Student: The target is an ArnR1-like winged helix-turn-helix domain-containing protein from a Thermoprotei archaeon.

Target sequence: MVSRLDAKDGRILYVLKVLKQHGLVRVRESLIHKIFYYITRDKLSVKFDFYDNVKFSYEIRERLEKLCERGYIRRIFLVARLGGVYIPLYSITEKGLEYLERRERLSKKDARIIEKFISKVAKKKSFRE

Starting minibinder sequence: GKTRLEVHEDEEIGQRLIQIVAPNGNAVAMPASSEKPSREELLEFLDKVEKFLDELEEAVRRSGRGSESMRRIIEEFREAVREVREWLRQ

Structure prediction before any mutation:
């Protein structure tokens, strides 16, 4: 099989799937960066580089754009009533969920890391914001 | 998928939202003042969506990053708006 997504893209999709399981269906980009900031340092088998002060990774941003282009995630534009200001939200698509079901090669270790972390923080309003 | 026009109470965001959903699932959402907007309120929403799309298109041009995928998304929303306007005429 020719894999169209690498291990990092697979982990991004899995994070979105697990967030959805916890009721966080449409999420800000910053939450995605923040989750990876905490779990990628020495825990996950893949690593993202971050600007630590703001918990931001250019690589994650680029991967989110490509996943959108390929239809694995979608973008919802939440537009403020004041106009000119908007927040893009991300949600995993049916294509993304199907990929995880049929093509996922995520290690049991990494899956547990993602699941445990999200289970711990999904209820914390201060973390989600 | 199909173009959808929806109003719902969004528990995650904590607001009532009106949204237009394009066939591929991308959406534009705004706070809604009414659970069941009148035809005039729906037309006003669509005008606001088109204004937003104009602003987004200009921002994409100014960025110089030439996102063809973003241009396709914008055009998809413009088509969705046209389709919903036609529904409201009938």
């Amino acid at each position: 099989m020719v894999s169209r997504l690498d291990a990092k893209d697979g982990r991004i999709l899995y994070v979105l799937k697990v967030l959805k399981q916890h009721g966080l269906v449409r999420v800000r980009e910053s939450l995605i960066h923040k989750i990876f900031y905490y779990i990628t340092r020495d825990k996950l088998s893949v690593k993202f580089d971050f600007y630590d002060n703001v918990k931001f990774s250019y690589e994650i941003r680029e991967r989110l754009e490509k996943l959108c282009e390929r239809g694995y995630i979608r973008r919802i534009f939440l537009v403020a009533r004041l106009g000119g200001v908007y927040i893009p939200l991300y949600s995993i698509t049916e294509k993304g969920l199907e990929y995880l079901e049929r093509r996922e090669r995520l290690s049991k270790k990494d899956a547990r890391i993602i699941e445990k972390f999200i289970s711990k923080v999904a209820k914390k309003k201060s973390f989600r914001e | 998928g199909k173009t959808r026009l929806e109003v719902h109470e969004d528990e995650e965001i904590g607001q009532r939202l009106i949204q237009i959903v394009a066939p591929n699932g991308n959406a534009v959402a705004m706070p809604a003042s009414s659970e069941k907007p009148s035809r005039e309120e729906l037309l006003e929403f669509l005008d606001k969506v088109e204004k937003f799309l104009d602003e987004l298109e200009e921002a994409v041009r100014r960025s110089g990053r030439g996102s063809e995928s973003m241009r396709r998304i914008i055009e998809e929303f413009r088509e969705a708006v046209r389709e919903v306007r036609e529904w409201l005429r009938q």

Tutor: All structures and effects on binding here are computed predictions, not measurements.

Student: The first step changes the binder's H to W at position 8 and P to A at position 31. What happens?

Tutor: H8, on the first strand, only grazes target R26, while P31, on the third, rests against target R81 and hydrogen-bonds to it through the backbone. Predicted affinity rises, so this becomes the parent, the design that later steps build on. W8 now lies against R26, and A31 keeps only the hydrogen bond. A broad indole suits arginine's flat charged group, which may explain the gain, though neither replacement is tested alone.

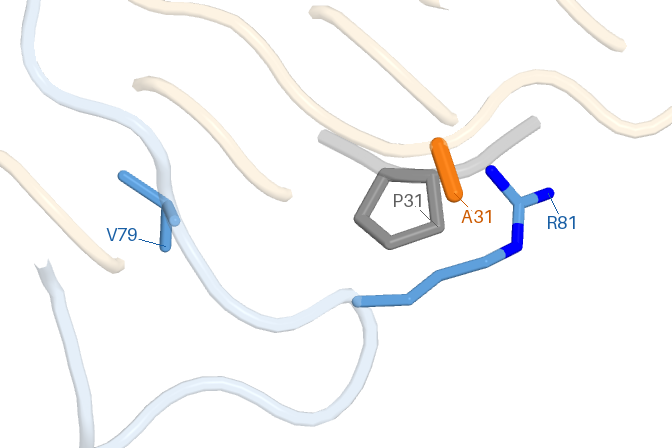
P to A at position 31 near target V79 and R81, with the old side chain gray, the new one orange and target residues blue. Dashes in these pictures mark polar contacts in a single prediction; the text counts only contacts that most of the models share.

Student: What about F to S at position 52 with F to G at position 77?

Tutor: F52, on the binder's first helix, meets target F77, V79 and Y86. The binder's own F77, on the second helix, also touches target F77. The calculation strongly disfavors the pair and gives no reliable placement for the binder. Removing both rings probably hollows out the surface covering this hydrophobic patch.

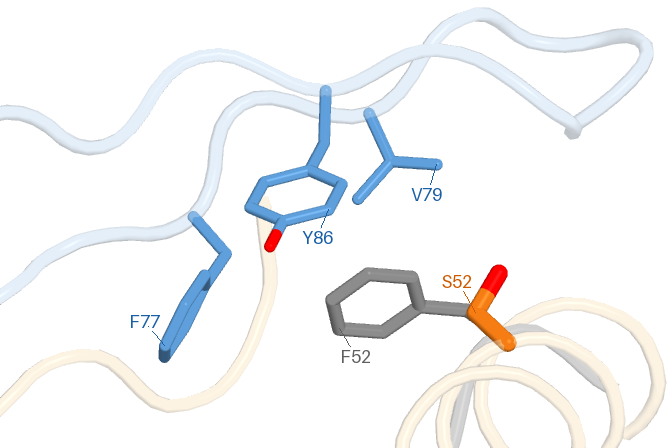
F to S at position 52, overlaid on the parent's pose, with target F77, V79 and Y86.

Student: And A to W at position 29, again with F to G at position 77?

Tutor: A29 pairs its backbone with target F77 and V79, as neighboring strands do in a sheet, and binder F77 leans on target F77. Predicted affinity falls sharply, leaving the pose uncertain. Tryptophan may crowd the paired strands, while glycine removes a ring and could loosen the helix.

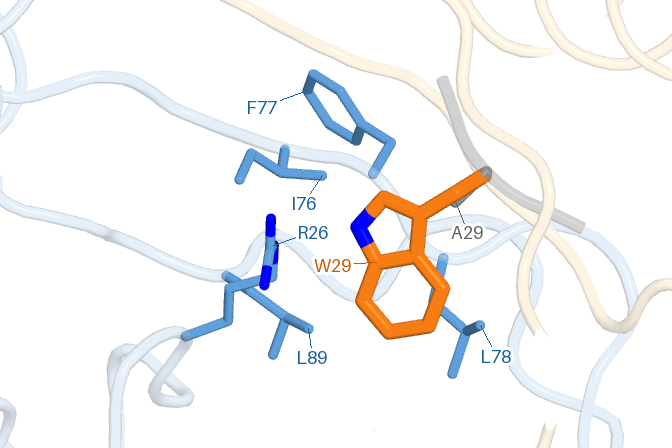
A to W at position 29, with target R26, I76, F77, L78 and L89.

Student: How does I to V at position 13 fare with M to E at position 30?

Tutor: I13 reaches from a loop to target L78, and M30, on the third strand, covers target V79. This step is predicted to be very harmful, and no dependable complex emerges. Valine shortens one nonpolar side chain, and glutamate likely pays a price for shedding water beside V79.

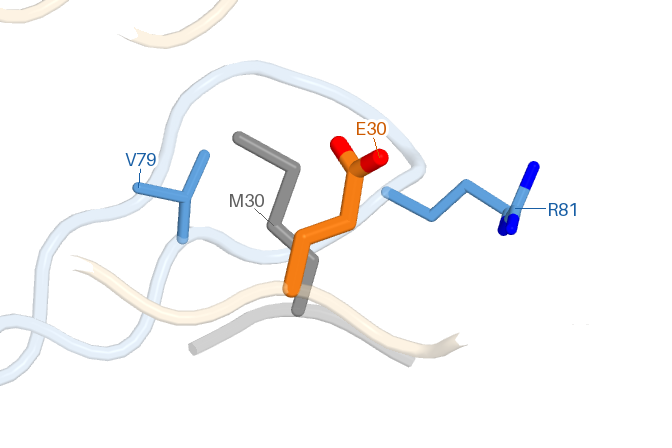
M to E at position 30, with target V79 and R81.

Student: Next is N to D at position 26 and L to A at position 56.

Tutor: N26, on the third strand, hydrogen-bonds to the backbone of target R75. L56, on the first helix, sits against target F77 and Y86. The combination is heavily disfavored, with no trustworthy pose. Aspartate's side chain cannot donate a hydrogen bond as asparagine's can, and alanine may be too short to reach the rings.

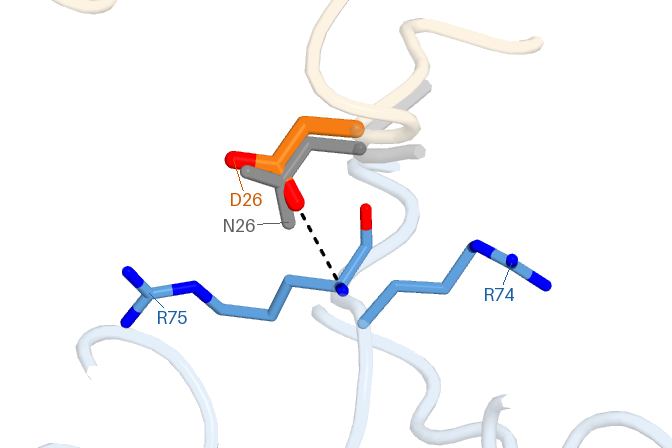
N to D at position 26, with target R74 and R75.

Student: What of N to T at position 26 plus F to L at position 52?

Tutor: The parent uses N26 to bond with the backbone of target R75, and F52 to cover target F77, V79 and Y86. There is a large fall in predicted affinity, and the binder's placement is unresolved. Threonine is still polar and leucine still hydrophobic, so reach or shape probably matters at one or both sites.

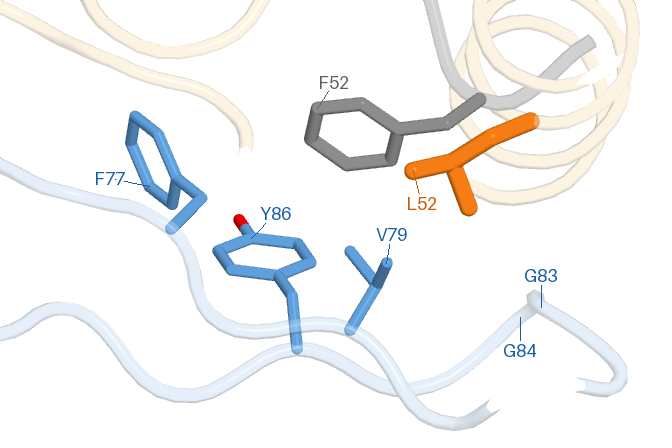
F to L at position 52, with target F77, V79, G83, G84 and Y86.

Student: Suppose it is F to E at position 52, with S to T at position 69?

Tutor: F52 occupies that same patch, while S69, on the second helix, touches and hydrogen-bonds to target E69. The calculation comes out strongly against this variant and cannot place it reliably. Threonine keeps a hydroxyl, so a charge in the hydrophobic patch is the likelier problem.

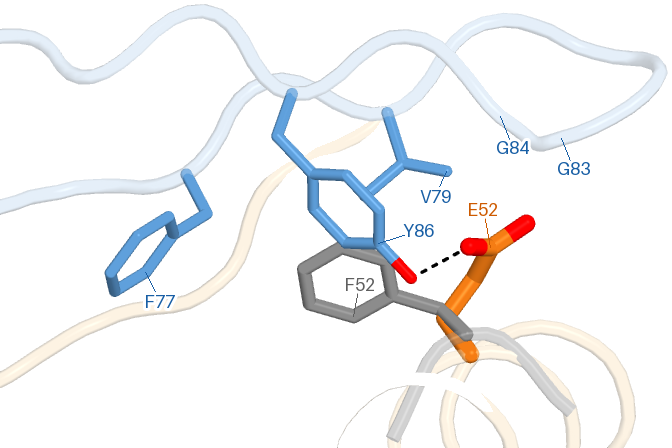
F to E at position 52, with target F77, V79, G83, G84 and Y86.

Student: What follows from G to K at position 25 and N to Y at position 26?

Tutor: On the third strand, G25 makes a backbone hydrogen bond to target R74, next to N26's bond to target R75. Predicted affinity drops steeply, and the new contacts cannot be read with confidence. Larger side chains may not fit here, or the backbone may need glycine's flexibility.

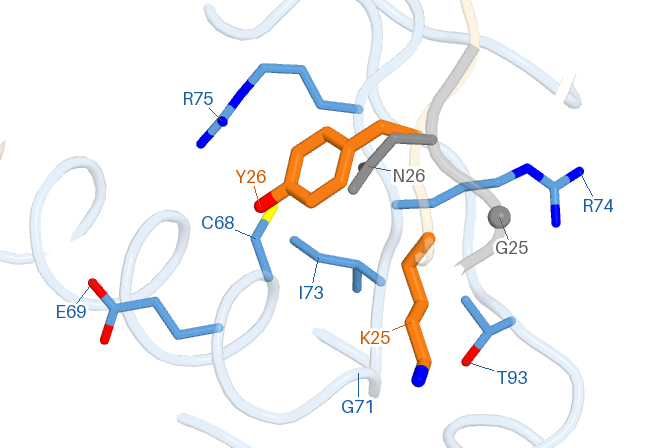
G to K at position 25 and N to Y at position 26, overlaid on the parent's pose, near target E69, R74 and R75.

Student: And A to P at position 29 together with M to S at position 30?

Tutor: A29 bonds to the backbone of target F77 and V79, and M30 lies over V79. These replacements are predicted to do major harm, with no clear pose. Proline has no backbone NH to donate, which would interrupt strand pairing, and serine offers valine little nonpolar surface.

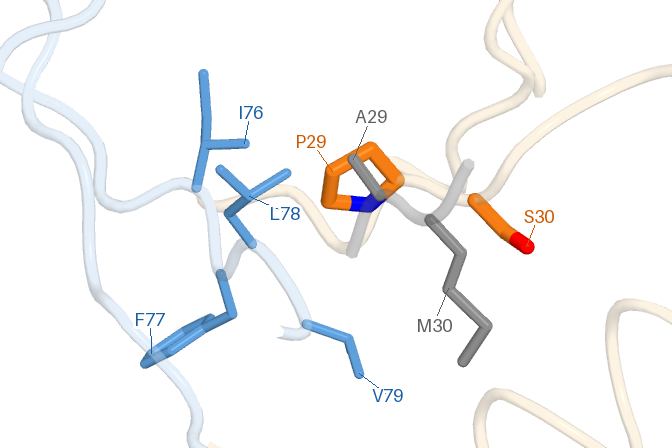
A to P at position 29 and M to S at position 30, with target I76, F77, L78 and V79.

Student: How about A to P at position 27 with F to L at position 52?

Tutor: A27, on the third strand, pairs with the backbone of target R75 and F77 and touches target I76. F52 fills the patch around target Y86. This step is also strongly disfavored, and its geometry is uncertain. Proline plausibly disrupts the pairing, but leucine appears in an earlier disfavored pair and may share the blame.

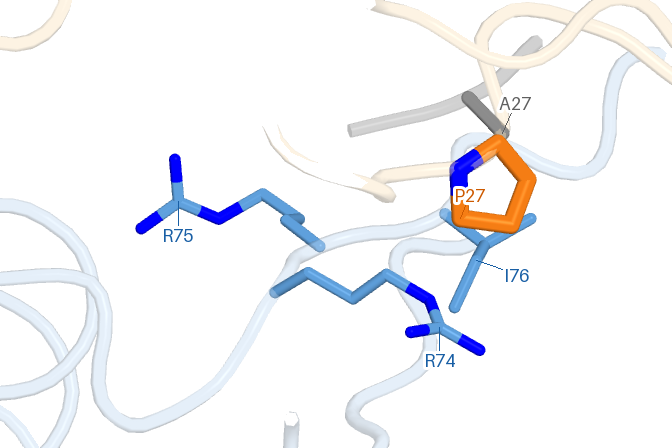
A to P at position 27, overlaid on the parent's pose, with target R74, R75 and I76.

Student: What does A to F at position 27 do alongside V to L at position 28?

Tutor: A27 sits against target I76 within the strand pairing, and V28 just brushes target F77 and V79. Predicted affinity falls a long way, without a credible bound arrangement. A phenyl ring may be too bulky to let the backbones meet.

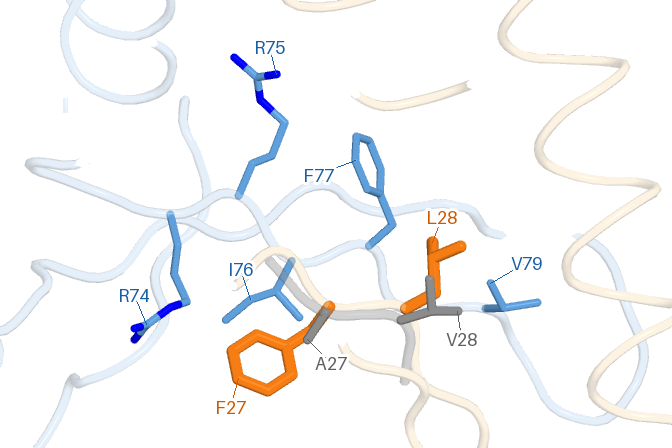
A to F at position 27 and V to L at position 28, with target R74, R75, I76, F77 and V79.

Student: Then comes L to A at position 56 with R to S at position 65.

Tutor: L56 contacts target F77 and Y86, whereas R65, in a loop, hardly reaches target Y58. The pair is predicted to be very harmful. Neither new residue holds a stable contact with the target. Since R65 has little contact to lose, the missing leucine is the more probable cause.

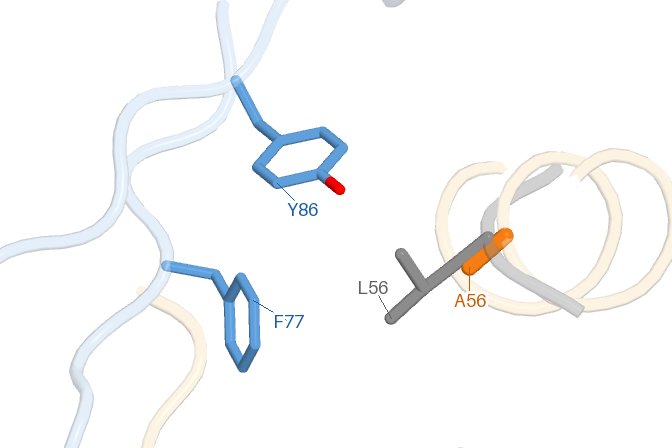
L to A at position 56, with target F77 and Y86.

Student: What about I to L at position 73 and F to N at position 77?

Tutor: Both lie on the second helix, where I73 skims target R75 and F77, and binder F77 meets target F77. The calculation disfavors this by a wide margin. L73 settles against both target residues and binder S67 gains a hydrogen bond to target E65, but N77 makes no lasting contact. Losing the ring apparently outweighs those gains.

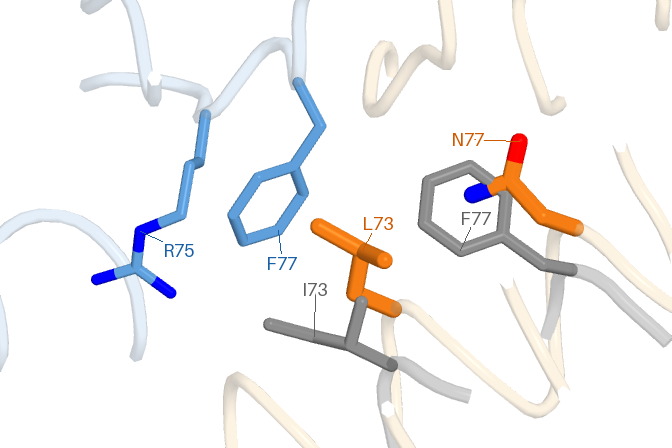
I to L at position 73 and F to N at position 77, with target R75 and F77.

Student: And Q to K at position 19 with A to L at position 27?

Tutor: Q19, on the second strand, lightly touches target I76, which A27 contacts more fully. Predicted affinity is far below the parent's, and no pose is convincing. Leucine may crowd the strands, as suspected for phenylalanine, though lysine's effect cannot be separated.

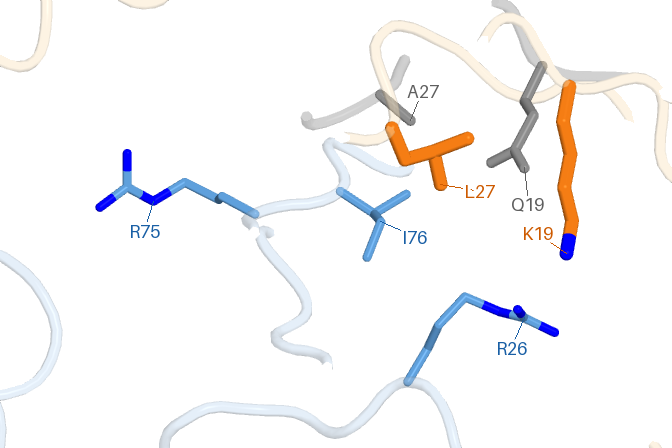
A to L at position 27 and Q to K at position 19, overlaid on the parent's pose, with target R26, R75 and I76.

Student: How does A to G at position 27 fare with I to L at position 73?

Tutor: A27 provides backbone pairing and contact with target I76, while I73 sits at the fringe of target R75 and F77. The pair is favored by the calculation and becomes the parent. G27 gives up the I76 contact but keeps its backbone bonds to R75 and F77. L73 presses on target F77, which binder M70 no longer does. Glycine may ease the strands' approach, or leucine may fit the ring better, or both.

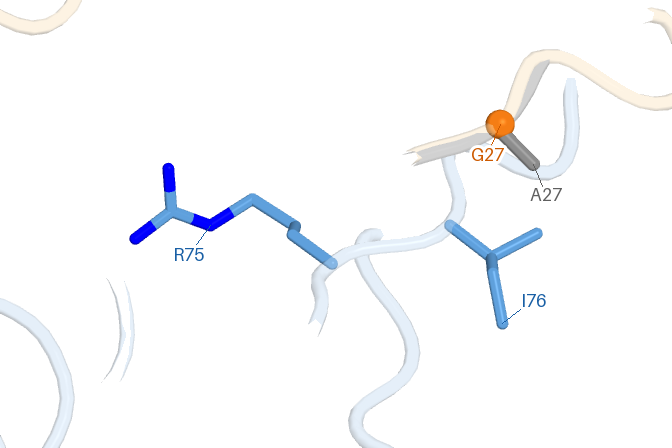
A to G at position 27, with target R75 and I76.

Student: From that parent, what about M to L at position 30 and A to P at position 31?

Tutor: M30 covers target V79, and A31 by now has no persistent target contact. The step is predicted to be helpful, and both replacements are kept. L30 still covers V79, the restored P31 meets target A80, and the pose shifts. Binder E6 gains a salt bridge to target R26, binder D10 switches its bridge from R26 to target R28, and W8 reaches target L89. Binder K48 also leaves the like charge of target R81. The gain may come from this wider rearrangement as much as from local packing.

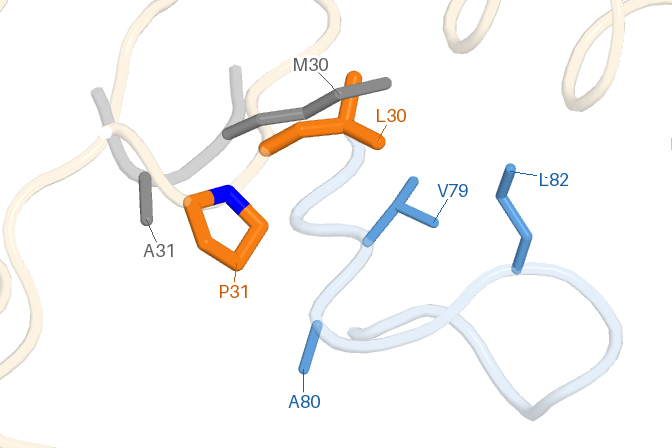
M to L at position 30 and A to P at position 31, with target V79, A80 and L82.

Student: Which design is best overall?

Tutor: This last one, with predicted affinity far above the start and a confidently modelled interface. It carries H to W at position 8, A to G at position 27, M to L at position 30 and I to L at position 73.

Final sequence: GKTRLEVWEDEEIGQRLIQIVAPNGNGVALPASSEKPSREELLEFLDKVEKFLDELEEAVRRSGRGSESMRRLIEEFREAVREVREWLRQ

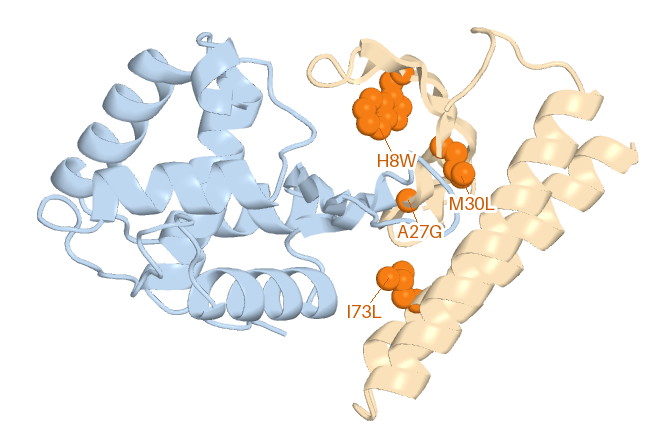
The final complex, with the target pale blue, the binder pale orange and side chains that differ from the start as orange spheres.

Student: So what does this target want from a binder?

Tutor: The predictions favor a strand that pairs with target R75, F77 and V79 through small residues, G27 and A29, with N26 adding a hydrogen bond. They also favor hydrophobic cover for target F77, V79 and Y86, from phenylalanines at binder positions 52 and 77 and leucines at 30, 56 and 73. At the edge, the favored design sets W8 and the acidic E6 and D10 against target R26 and R28.

Because replacements come in pairs, rules for single positions remain inferences. Still, the predictions argue against proline or bulk at binder positions 27 and 29, short polar or acidic residues at 30, replacing N26, trimming L56, and giving up either ring at 52 or 77.